# Nanobody edits against a bacterial cytidylyltransferase

The target is bacterial 2-C-methyl-D-erythritol 4-phosphate cytidylyltransferase.

Target sequence: MGRSTKKQFLSIGSKPILAYTLDVFDSINRVDRIILVIPRGWKRYCQKEIIEKYRYRKEIEIISGGARRQDSVACGLALVSSDYEIVIIHDGVRPFVTRRMVIESIARARKFGACVVAVPVSDTVKMVNSRGVIERTLPRECLWRVQTPQTFRFSLIKKAYAKALKDKFYGTDDAQLVERMNKPVKVISGDYRNIKITTKEDLILAETLLSGVAER

Starting nanobody, numbered sequentially along the chain: QVQLVESGGGLVQAGGSLRLSCAASGRNFSFLLQGWFRQAPGKERDIVAAIFLPYGSTYYADSVKGRFTISRDNAKNTVYLQMNSLKPEDTAVYYCNANYVIEGDTDILDSWGQGTQVTVSS

Computed backbone of the complex, before any changes:
């Protein structure tokens, strides 16, 4: 169920969520090409109402995705030529990603192979059983909430996706597919404002973040 | 979840008109977006028209501008697609789609109808 991908066409402020996300990546010199994977049936809308309307400078290719997030990313990865060294995977519904996060992610992935943007967990985290009873408290000082971008050397993430396909394995994020190959993934400090817009409350918060209550 | 049911499809001669309806069932929900999509044999599903809420702005594919009109009946939780001056190229299965929120729930949800066939004979 591609619930979050269609939300990127909803508006906050004066334009679609996706347009704010694209603004950031389009502004970064180190980003050479954008592959935009969107829900089936939205290609012409996206081309006309986002790409042409906001006149982005980077090469943007629009394709339809698959049934699950991992399938959609696989579709995008299939278009990446061997000429590219680094792949950045980012949620279209995270419009508050910063230039720093992207630029640092490229550098870390080049040096270490793989990295993800994340924030420390601030609340106590419990493991709860199927009966709703707390089993234990997890050591939150070691726990991080993962965001995007998630950034990889192309050769590494290509292998990780090939292995996941062979194993018929679906992870919760892209980093998990790399972890399965016993390859390290570095963490970069994210920002609690780098939210994934999935709820009506997230839409309200996003409007507040745009109005300048939180500095750009 | 909200269930969407399309109706009003059928066979029509070129130049004719049809009105598609998409009735939404469920209680205590609000739409953020409602749209019509179509898929012709051998082609990808593609957007035809959409209405974005709460302000009611609309989008139409170039191929249908001036011929098709999307509208809503809030009292009936129904979105319509009025299709005038139909052409054989409009032949497709038409699908209703919506993004919505259920009262008391935090998630933005998505539903599709089952589709209704429109066939335009030359």
């Amino acid at each position: 169920m591609g619930r979050s991908t269609k939300k990127q066409f909803l508006s906050i402020g004066s334009k679609p969520i996706l347009a704010y996300t694209l603004d950031v990546f389009d502004s970064i010199n180190r980003v050479d090409r954008i592959i935009l994977v969107i829900p089936r049936g939205w290609k012409r809308y996206c081309q006309k109402e986002i790409i042409e309307k906001y006149r982005y400078r980077k090469e943007i290719e629009i394709i339809s995705g698959g049934a699950r997030r991992q399938d959609s990313v696989a579709c995008g990865l299939a278009l990446v030529s061997s000429d590219y060294e680094i792949v950045i995977i980012h949620d279209g519904v995270r419009p508050f990603v910063t230039r720093r996060m992207v630029i640092e992610s490229i550098a870390r992935a080049r040096k270490f192979g793989a990295c993800v943007v994340a924030v420390p967990v601030s609340d106590t985290v419990k493991m709860v059983n199927s009966r709703g009873v707390i089993e234990r408290t997890l050591p939150r000082e070691c726990l991080w909430r993962v965001q995007t971008p998630q950034t990889f050397r192309f050769s590494l993430i290509k292998k990780a996706y090939a292995k996941a396909l062979k194993d018929k394995f679906y992870g919760t994020d892209d980093a998990q597919l790399v972890e399965r190959m016993n390859k390290p993934v570095k963490v970069i400090s994210g920002d609690y404002r780098n939210i994934k817009i999935t709820t009506k409350e997230d839409l309200i918060l996003a409007e507040t973040l745009l109005s300048g209550v939180a500095e750009r | 979840q909200v269930q969407l049911v399309e109706s009003g499809g059928g066979l029509v001669q070129a130049g004719g008109s049809l009105r598609l309806s998409c009735a939404a069932s469920g209680r205590n929900f609000s739409f953020l977006l409602q749209g019509w999509f179509r898929q012709a044999p051998g082609k990808e599903r593609d957007i035809v028209a959409a209405i974005f809420l709460p302000y009611g702005s609309t989008y139409y594919a170039d191929s249908v501008k001036g011929r098709f009109t999307i509208s809503r009946d809030n009292a009936k939780n129904t979105v319509y697609l009025q299709m005038n001056s139909l052409k054989p190229e409009d032949t497709a299965v038409y699908y209703c789609n919506a993004n919505y929120v259920i009262e008391g729930d935090t998630d933005i949800l998505d539903s599709w109808g089952q589709g209704t066939q429109v066939t335009v004979s030359s």

All structures and binding effects here are computed predictions, not experimental measurements.

## Round 1: Asp110Pro

With Asp110Pro in the binder's CDR3, computed binding goes down sharply. Asp110 forms a salt bridge with target Lys6, whereas the variant cannot be placed reliably. Proline removes the charge and restricts the backbone, and either could contribute.

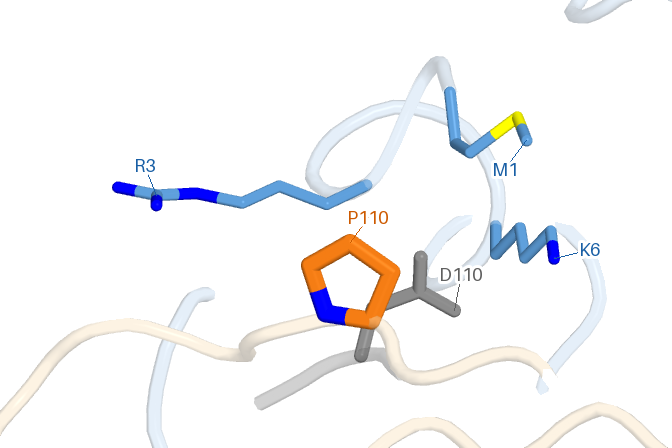
Asp110Pro near target Met1, Arg3 and Lys6, with the old side chain gray, the new one orange and target residues blue. These views use one predicted model apiece and draw its polar contacts as dashes; the text counts only contacts that most of the models share.

## Round 2: Tyr59Met and Leu109Ala

Tyr59Met in CDR2 and Leu109Ala in CDR3 are predicted to diminish binding greatly. Tyr59 rests against target Tyr45 and Glu49, while Leu109 only grazes target Arg3. No dependable complex emerges. Losing the aromatic ring is the likelier cause, though the edits are not separated.

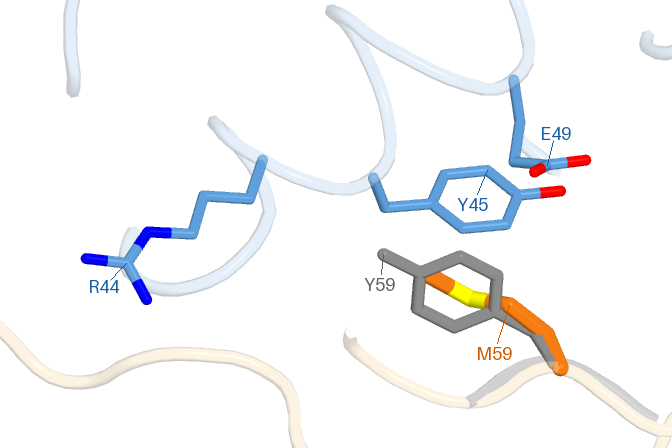
Tyr59Met overlaid on the baseline pose, beside target Arg44, Tyr45 and Glu49.

## Round 3: Tyr59Arg and Asn97Asp

The modelled interaction gets much weaker with Tyr59Arg and the CDR3 edit Asn97Asp. Arginine could in principle pair with target Glu49, and aspartate with target Lys6, which Asn97 brushes. Yet the binding geometry becomes uncertain, suggesting that nearby opposite charges are not enough.

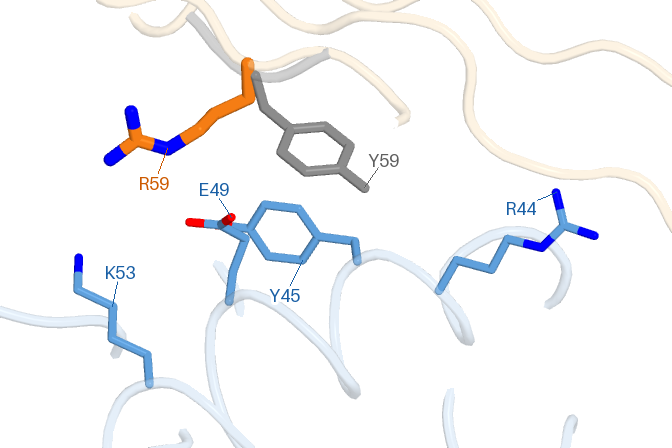
Tyr59Arg overlaid on the baseline pose, with target Tyr45, Glu49 and Lys53.

## Round 4: Asn99Asp

With Asn99Asp in CDR3, computed binding goes up sharply. Asn99 hardly reaches target Lys6, but Asp99 lies against it, forms a salt bridge with it and hydrogen-bonds to target Ser4. Adding charge at nearly constant size probably anchors this basic loop.

Binder Leu33 also shifts from target Leu10 to Lys6, and binder Ile108 gains a backbone hydrogen bond to Ser4 while leaving target Lys200. Asp99 enters the baseline.

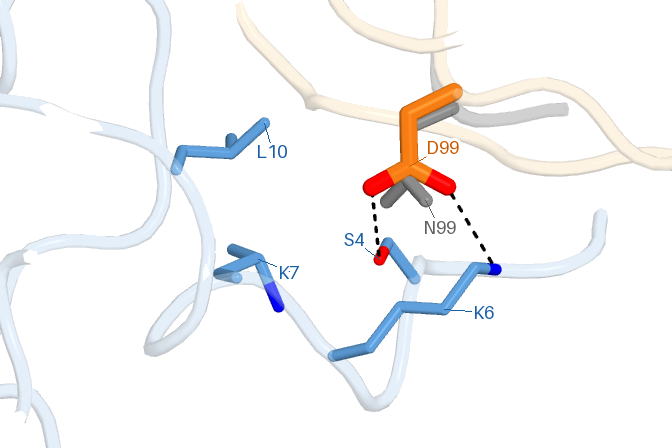
Asn99Asp among target Ser4, Lys6, Lys7 and Leu10.

## Round 5: Leu32Phe and Tyr59Val

Combining Leu32Phe in CDR1 with Tyr59Val is predicted to diminish binding severely. The originals contact target Leu10 and the Tyr45 helix, respectively, and the variant has no well-defined placement. Valine may be too short to cover that helix, although the bulkier Phe32 could share the blame.

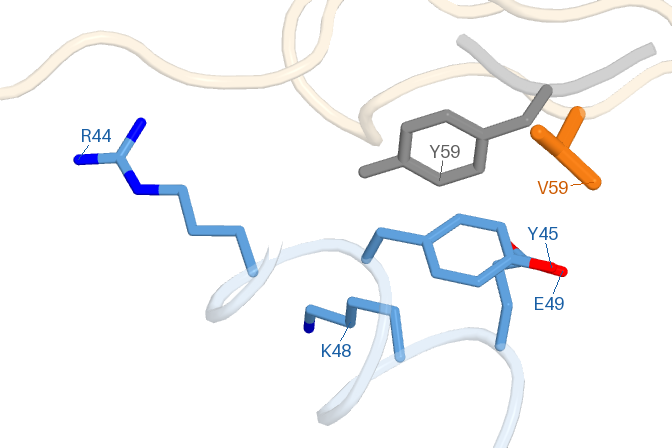
Tyr59Val facing target Tyr45, Lys48 and Glu49.

## Round 6: Phe52Ile and Tyr59Ile

Computed binding goes far down with Phe52Ile and Tyr59Ile, both in CDR2. Phe52 sits against target Trp42 and Tyr45, with Tyr59 also on Tyr45. The variant's position is unresolved. Isoleucine is hydrophobic but lacks a flat ring, which this aromatic patch appears to favor.

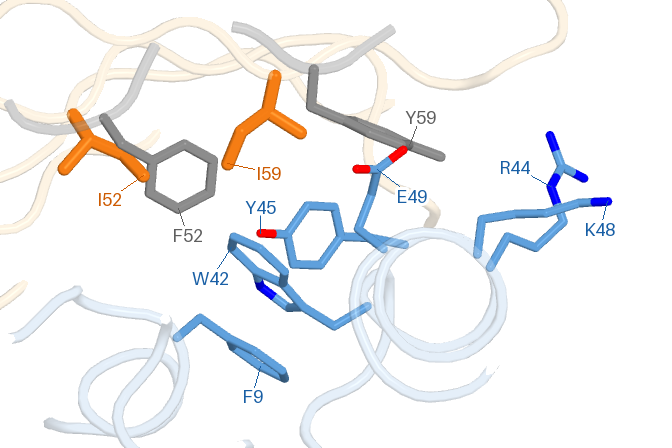
Phe52Ile and Tyr59Ile around target Phe9, Trp42, Tyr45 and Glu49.

## Round 7: Phe52Leu and Ile108Gly

Phe52Leu with Ile108Gly in CDR3 makes the modelled interaction much weaker. Ile108 nestles among target Lys7, Thr198, Thr199 and Leu203. Glycine removes that side chain and may loosen the loop, while leucine removes the ring beside target Trp42. Either loss could explain why no credible arrangement is found.

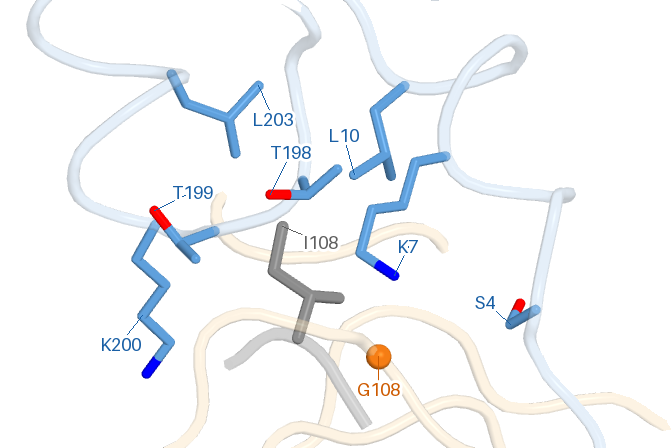
Ile108Gly near target Lys7, Thr198, Thr199 and Leu203.

## Round 8: Leu109Asn and Asp110Ser

The CDR3 edits Leu109Asn and Asp110Ser are predicted to diminish binding. Leu109 lies along target Met1, Gly2 and Arg3, but Asn109 keeps no lasting contact. Ser110 only skims target Ser4 and Lys6, losing the aspartate's salt bridge. Binder Asp107 also loses its salt bridge to Arg3, so the grip on the target's N-terminus seems to loosen broadly.

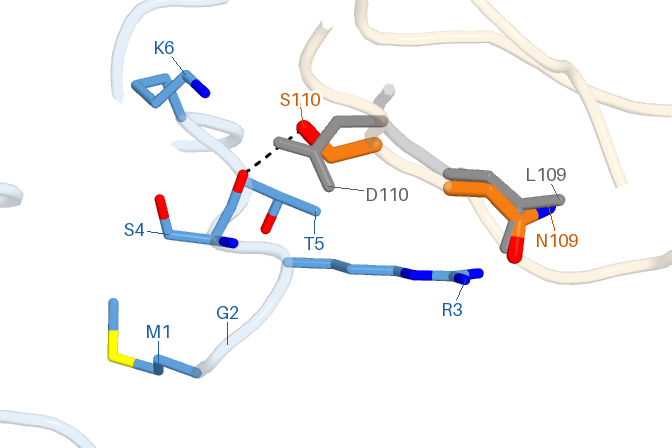
Leu109Asn and Asp110Ser along target Met1 through Lys6.

## Round 9: Tyr55Glu and Asp107Asn

Tyr55Glu in CDR2 and Asp107Asn in CDR3 are predicted to boost binding. Neither residue at position 55 contacts the target consistently, and Asn107 stays against target Arg3 without the former salt bridge. These contacts do not explain the gain. Both edits join the baseline.

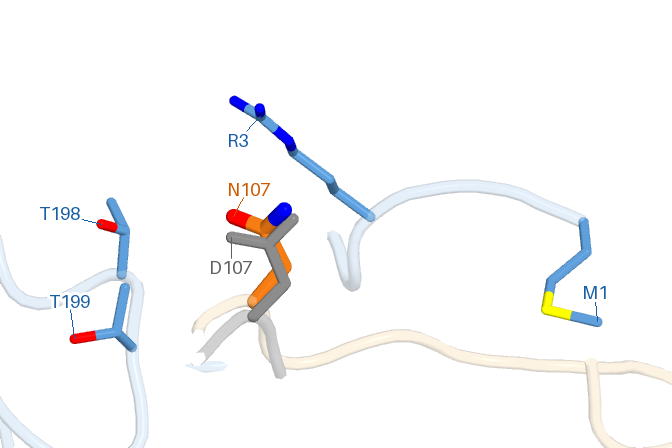
Asp107Asn near target Arg3, Thr198 and Thr199.

## Round 10: Asn97Asp and Thr106Tyr

With Asn97Asp and Thr106Tyr in CDR3, computed binding goes down steeply. In the baseline, Asn97 hydrogen-bonds to target Lys6, and Thr106 fits against target Thr199 and Glu201 while pairing backbones with Lys200. The variant cannot be docked with confidence. Tyrosine may crowd this site, but Asp97 also featured in round 3's decline.

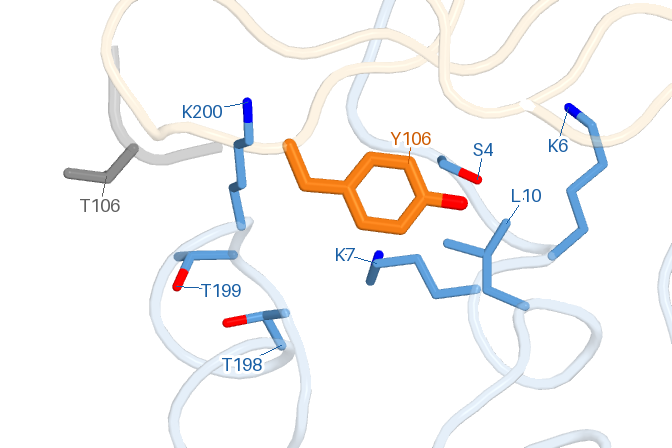
Thr106Tyr overlaid on the baseline pose, with target Thr198, Thr199 and Lys200.

## Round 11: Pro54Arg and Asp105Glu

The modelled interaction gets stronger with Pro54Arg in CDR2 and Asp105Glu in CDR3. Neither original residue holds the target steadily. Arg54 now hydrogen-bonds to the backbone of target Ser11, leans on Leu203 and forms a salt bridge with Glu207, uses suited to a long, charged side chain. Binder Glu55 also engages Ser11, while Glu105 merely grazes target Lys200.

The contacts point to arginine, although it is not tested alone. Both edits are carried forward.

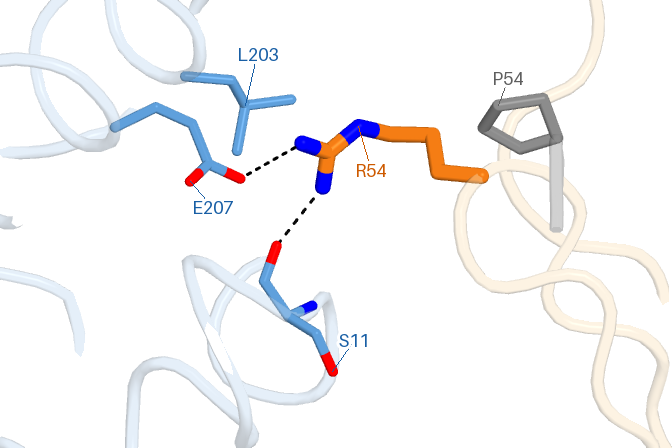
Pro54Arg with target Ser11, Leu203 and Glu207.

## Round 12: Leu32Tyr

Leu32Tyr leaves computed binding about unchanged. Position 32 trades target Leu10 for Leu203. Binder Glu105 gains a hydrogen bond to target Lys200, while Ile108 loses side-chain contact with target Thr198. The exchanges appear to balance, and the baseline keeps leucine.

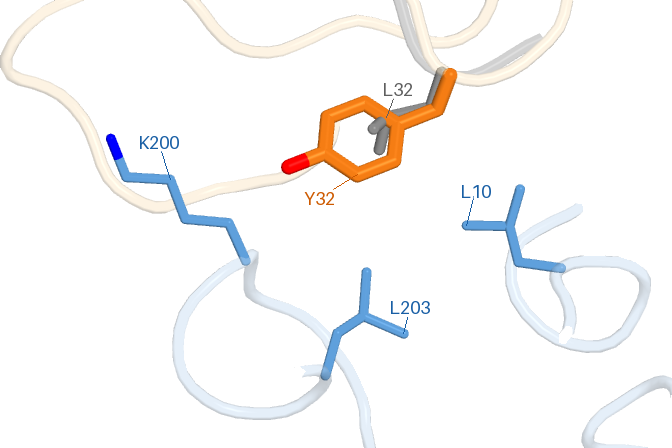
Leu32Tyr near target Leu10, Lys200 and Leu203.

## Round 13: Leu32Glu and Ile108Leu

Under Leu32Glu and Ile108Leu, the modelled interaction gets weaker. Charged Glu32 scarcely meets the nonpolar target Leu10. Leu108 retains target Lys7 but loses Thr198, Thr199 and Leu203, and binder Arg54 slips off Leu203 too. Both the added charge and the altered branching could contribute.

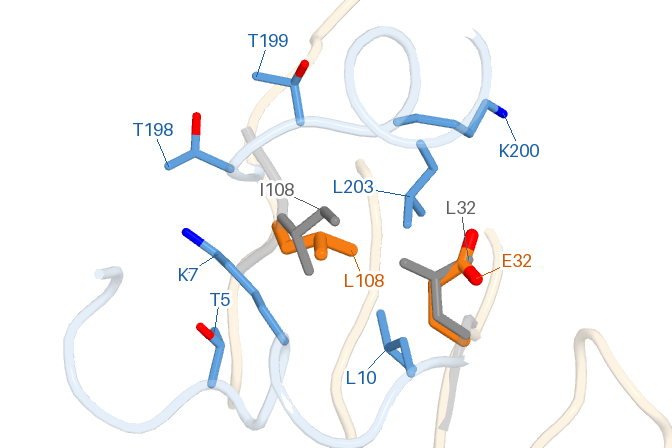
Leu32Glu and Ile108Leu with target Lys7, Leu10, Thr198 and Leu203.

## Round 14: Ile108Tyr

Ile108Tyr alone has little effect on predicted binding. Tyrosine keeps target Lys7, Thr198 and Thr199, gives up Leu203, reaches Thr5 and hydrogen-bonds to the backbone of Thr199 and Lys200. Lost contacts elsewhere, including binder Leu32 with target Leu10, may offset these gains. The site accepts a large ring, but Ile108 stays.

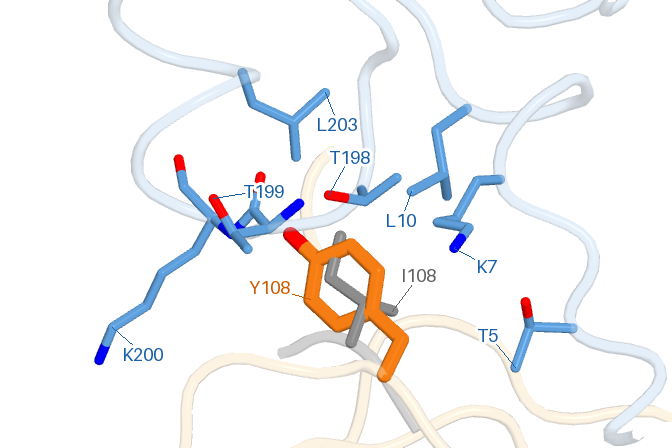
Ile108Tyr among target Thr5, Lys7, Thr199 and Lys200.

## Round 15: Leu32Pro and Ile108Gln

Computed binding goes down heavily with Leu32Pro and Ile108Gln. Pro32 largely withdraws from target Leu10. Gln108 hydrogen-bonds to target Lys7 but abandons Thr198, Thr199 and Leu203. A polar contact seemingly cannot replace that close fit, and proline may also distort CDR1.

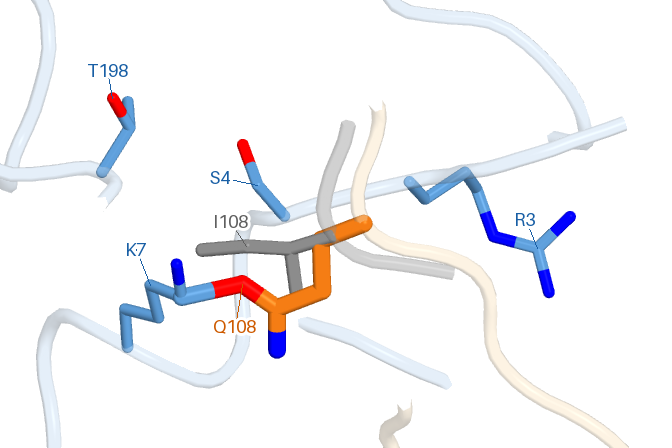
Ile108Gln near target Lys7 and Thr198, with the baseline binder overlaid on the new pose.

## Round 16: Leu32Ala and Arg54Lys

Leu32Ala and Arg54Lys are predicted to diminish binding. Ala32 still touches target Leu10. Lys54 preserves the bonds to target Ser11 and Glu207 but loses Leu203, and binder Glu55 loosens its hold on Ser11. Arginine's broad end group may offer more than charge, though the smaller Ala32 could also matter.

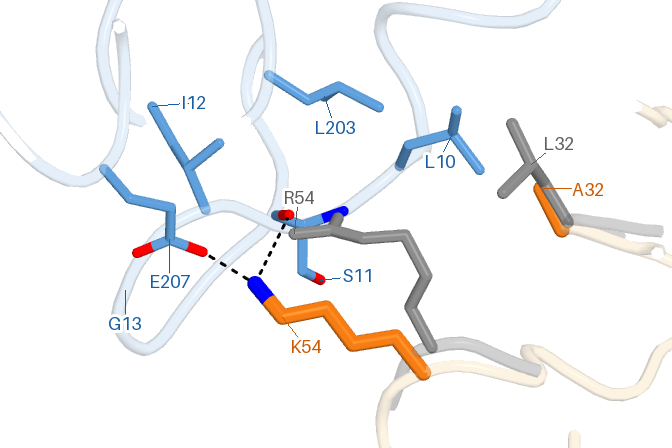
Leu32Ala and Arg54Lys beside target Leu10, Ser11, Leu203 and Glu207.

## Round 17: Leu32Tyr and Asn107Glu

With Leu32Tyr and Asn107Glu, the modelled interaction stays about level. Tyr32 now spans target Leu10 and Leu203. Asn107 only skirts target Thr198 and Thr199, whereas Glu107 forms a salt bridge with Arg3. As in round 9, that bridge brings no evident advantage, and neither edit is kept.

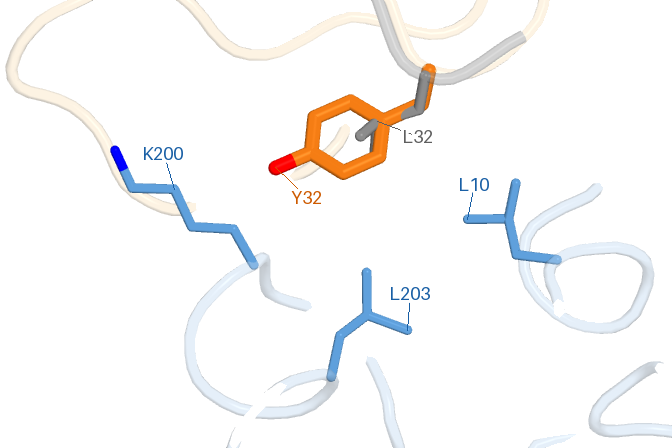
Leu32Tyr with target Leu10, Lys200 and Leu203.

## What the predictions favor

The best design is the round 11 baseline, carrying Pro54Arg, Tyr55Glu, Asn99Asp, Asp105Glu and Asp107Asn. Its computed binding is far above the starting design's, and its interface is modelled with confidence.

Final sequence: QVQLVESGGGLVQAGGSLRLSCAASGRNFSFLLQGWFRQAPGKERDIVAAIFLREGSTYYADSVKGRFTISRDNAKNTVYLQMNSLKPEDTAVYYCNADYVIEGETNILDSWGQGTQVTVSS

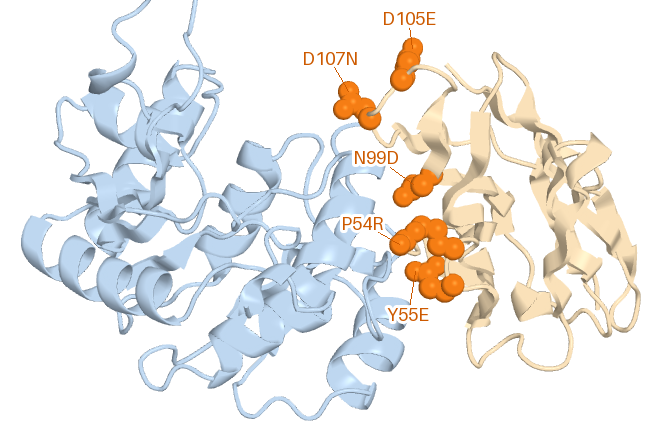
The final complex, with the target pale blue, the binder pale orange and side chains that differ from the start as orange spheres.

The predictions favor acidic binder residues at 99 and 110 for target Lys6, with Asp99 the only gain traced to a single edit. They favor Arg54 reaching target Ser11, Leu203 and Glu207, beside Glu55. Aromatic Phe52 and Tyr59 cover the target's Trp42 and Tyr45 patch, although their replacements are tested only in paired edits. Position 108 suits isoleucine or tyrosine against target Lys7, Thr198 and Thr199, and position 32 suits leucine or tyrosine.

The unedited framework also contributes: binder Phe37 and Ile47 meet target Trp42, while Glu44, Asp46 and Asp62 pair with target Lys43, Arg44 and Lys48.

The predictions argue against proline at 110 and, less directly, against removing the CDR2 rings at 52 and 59, placing glycine, leucine or glutamine at 108, putting glutamate or proline at 32, enlarging Thr106, or adding an acid at 97.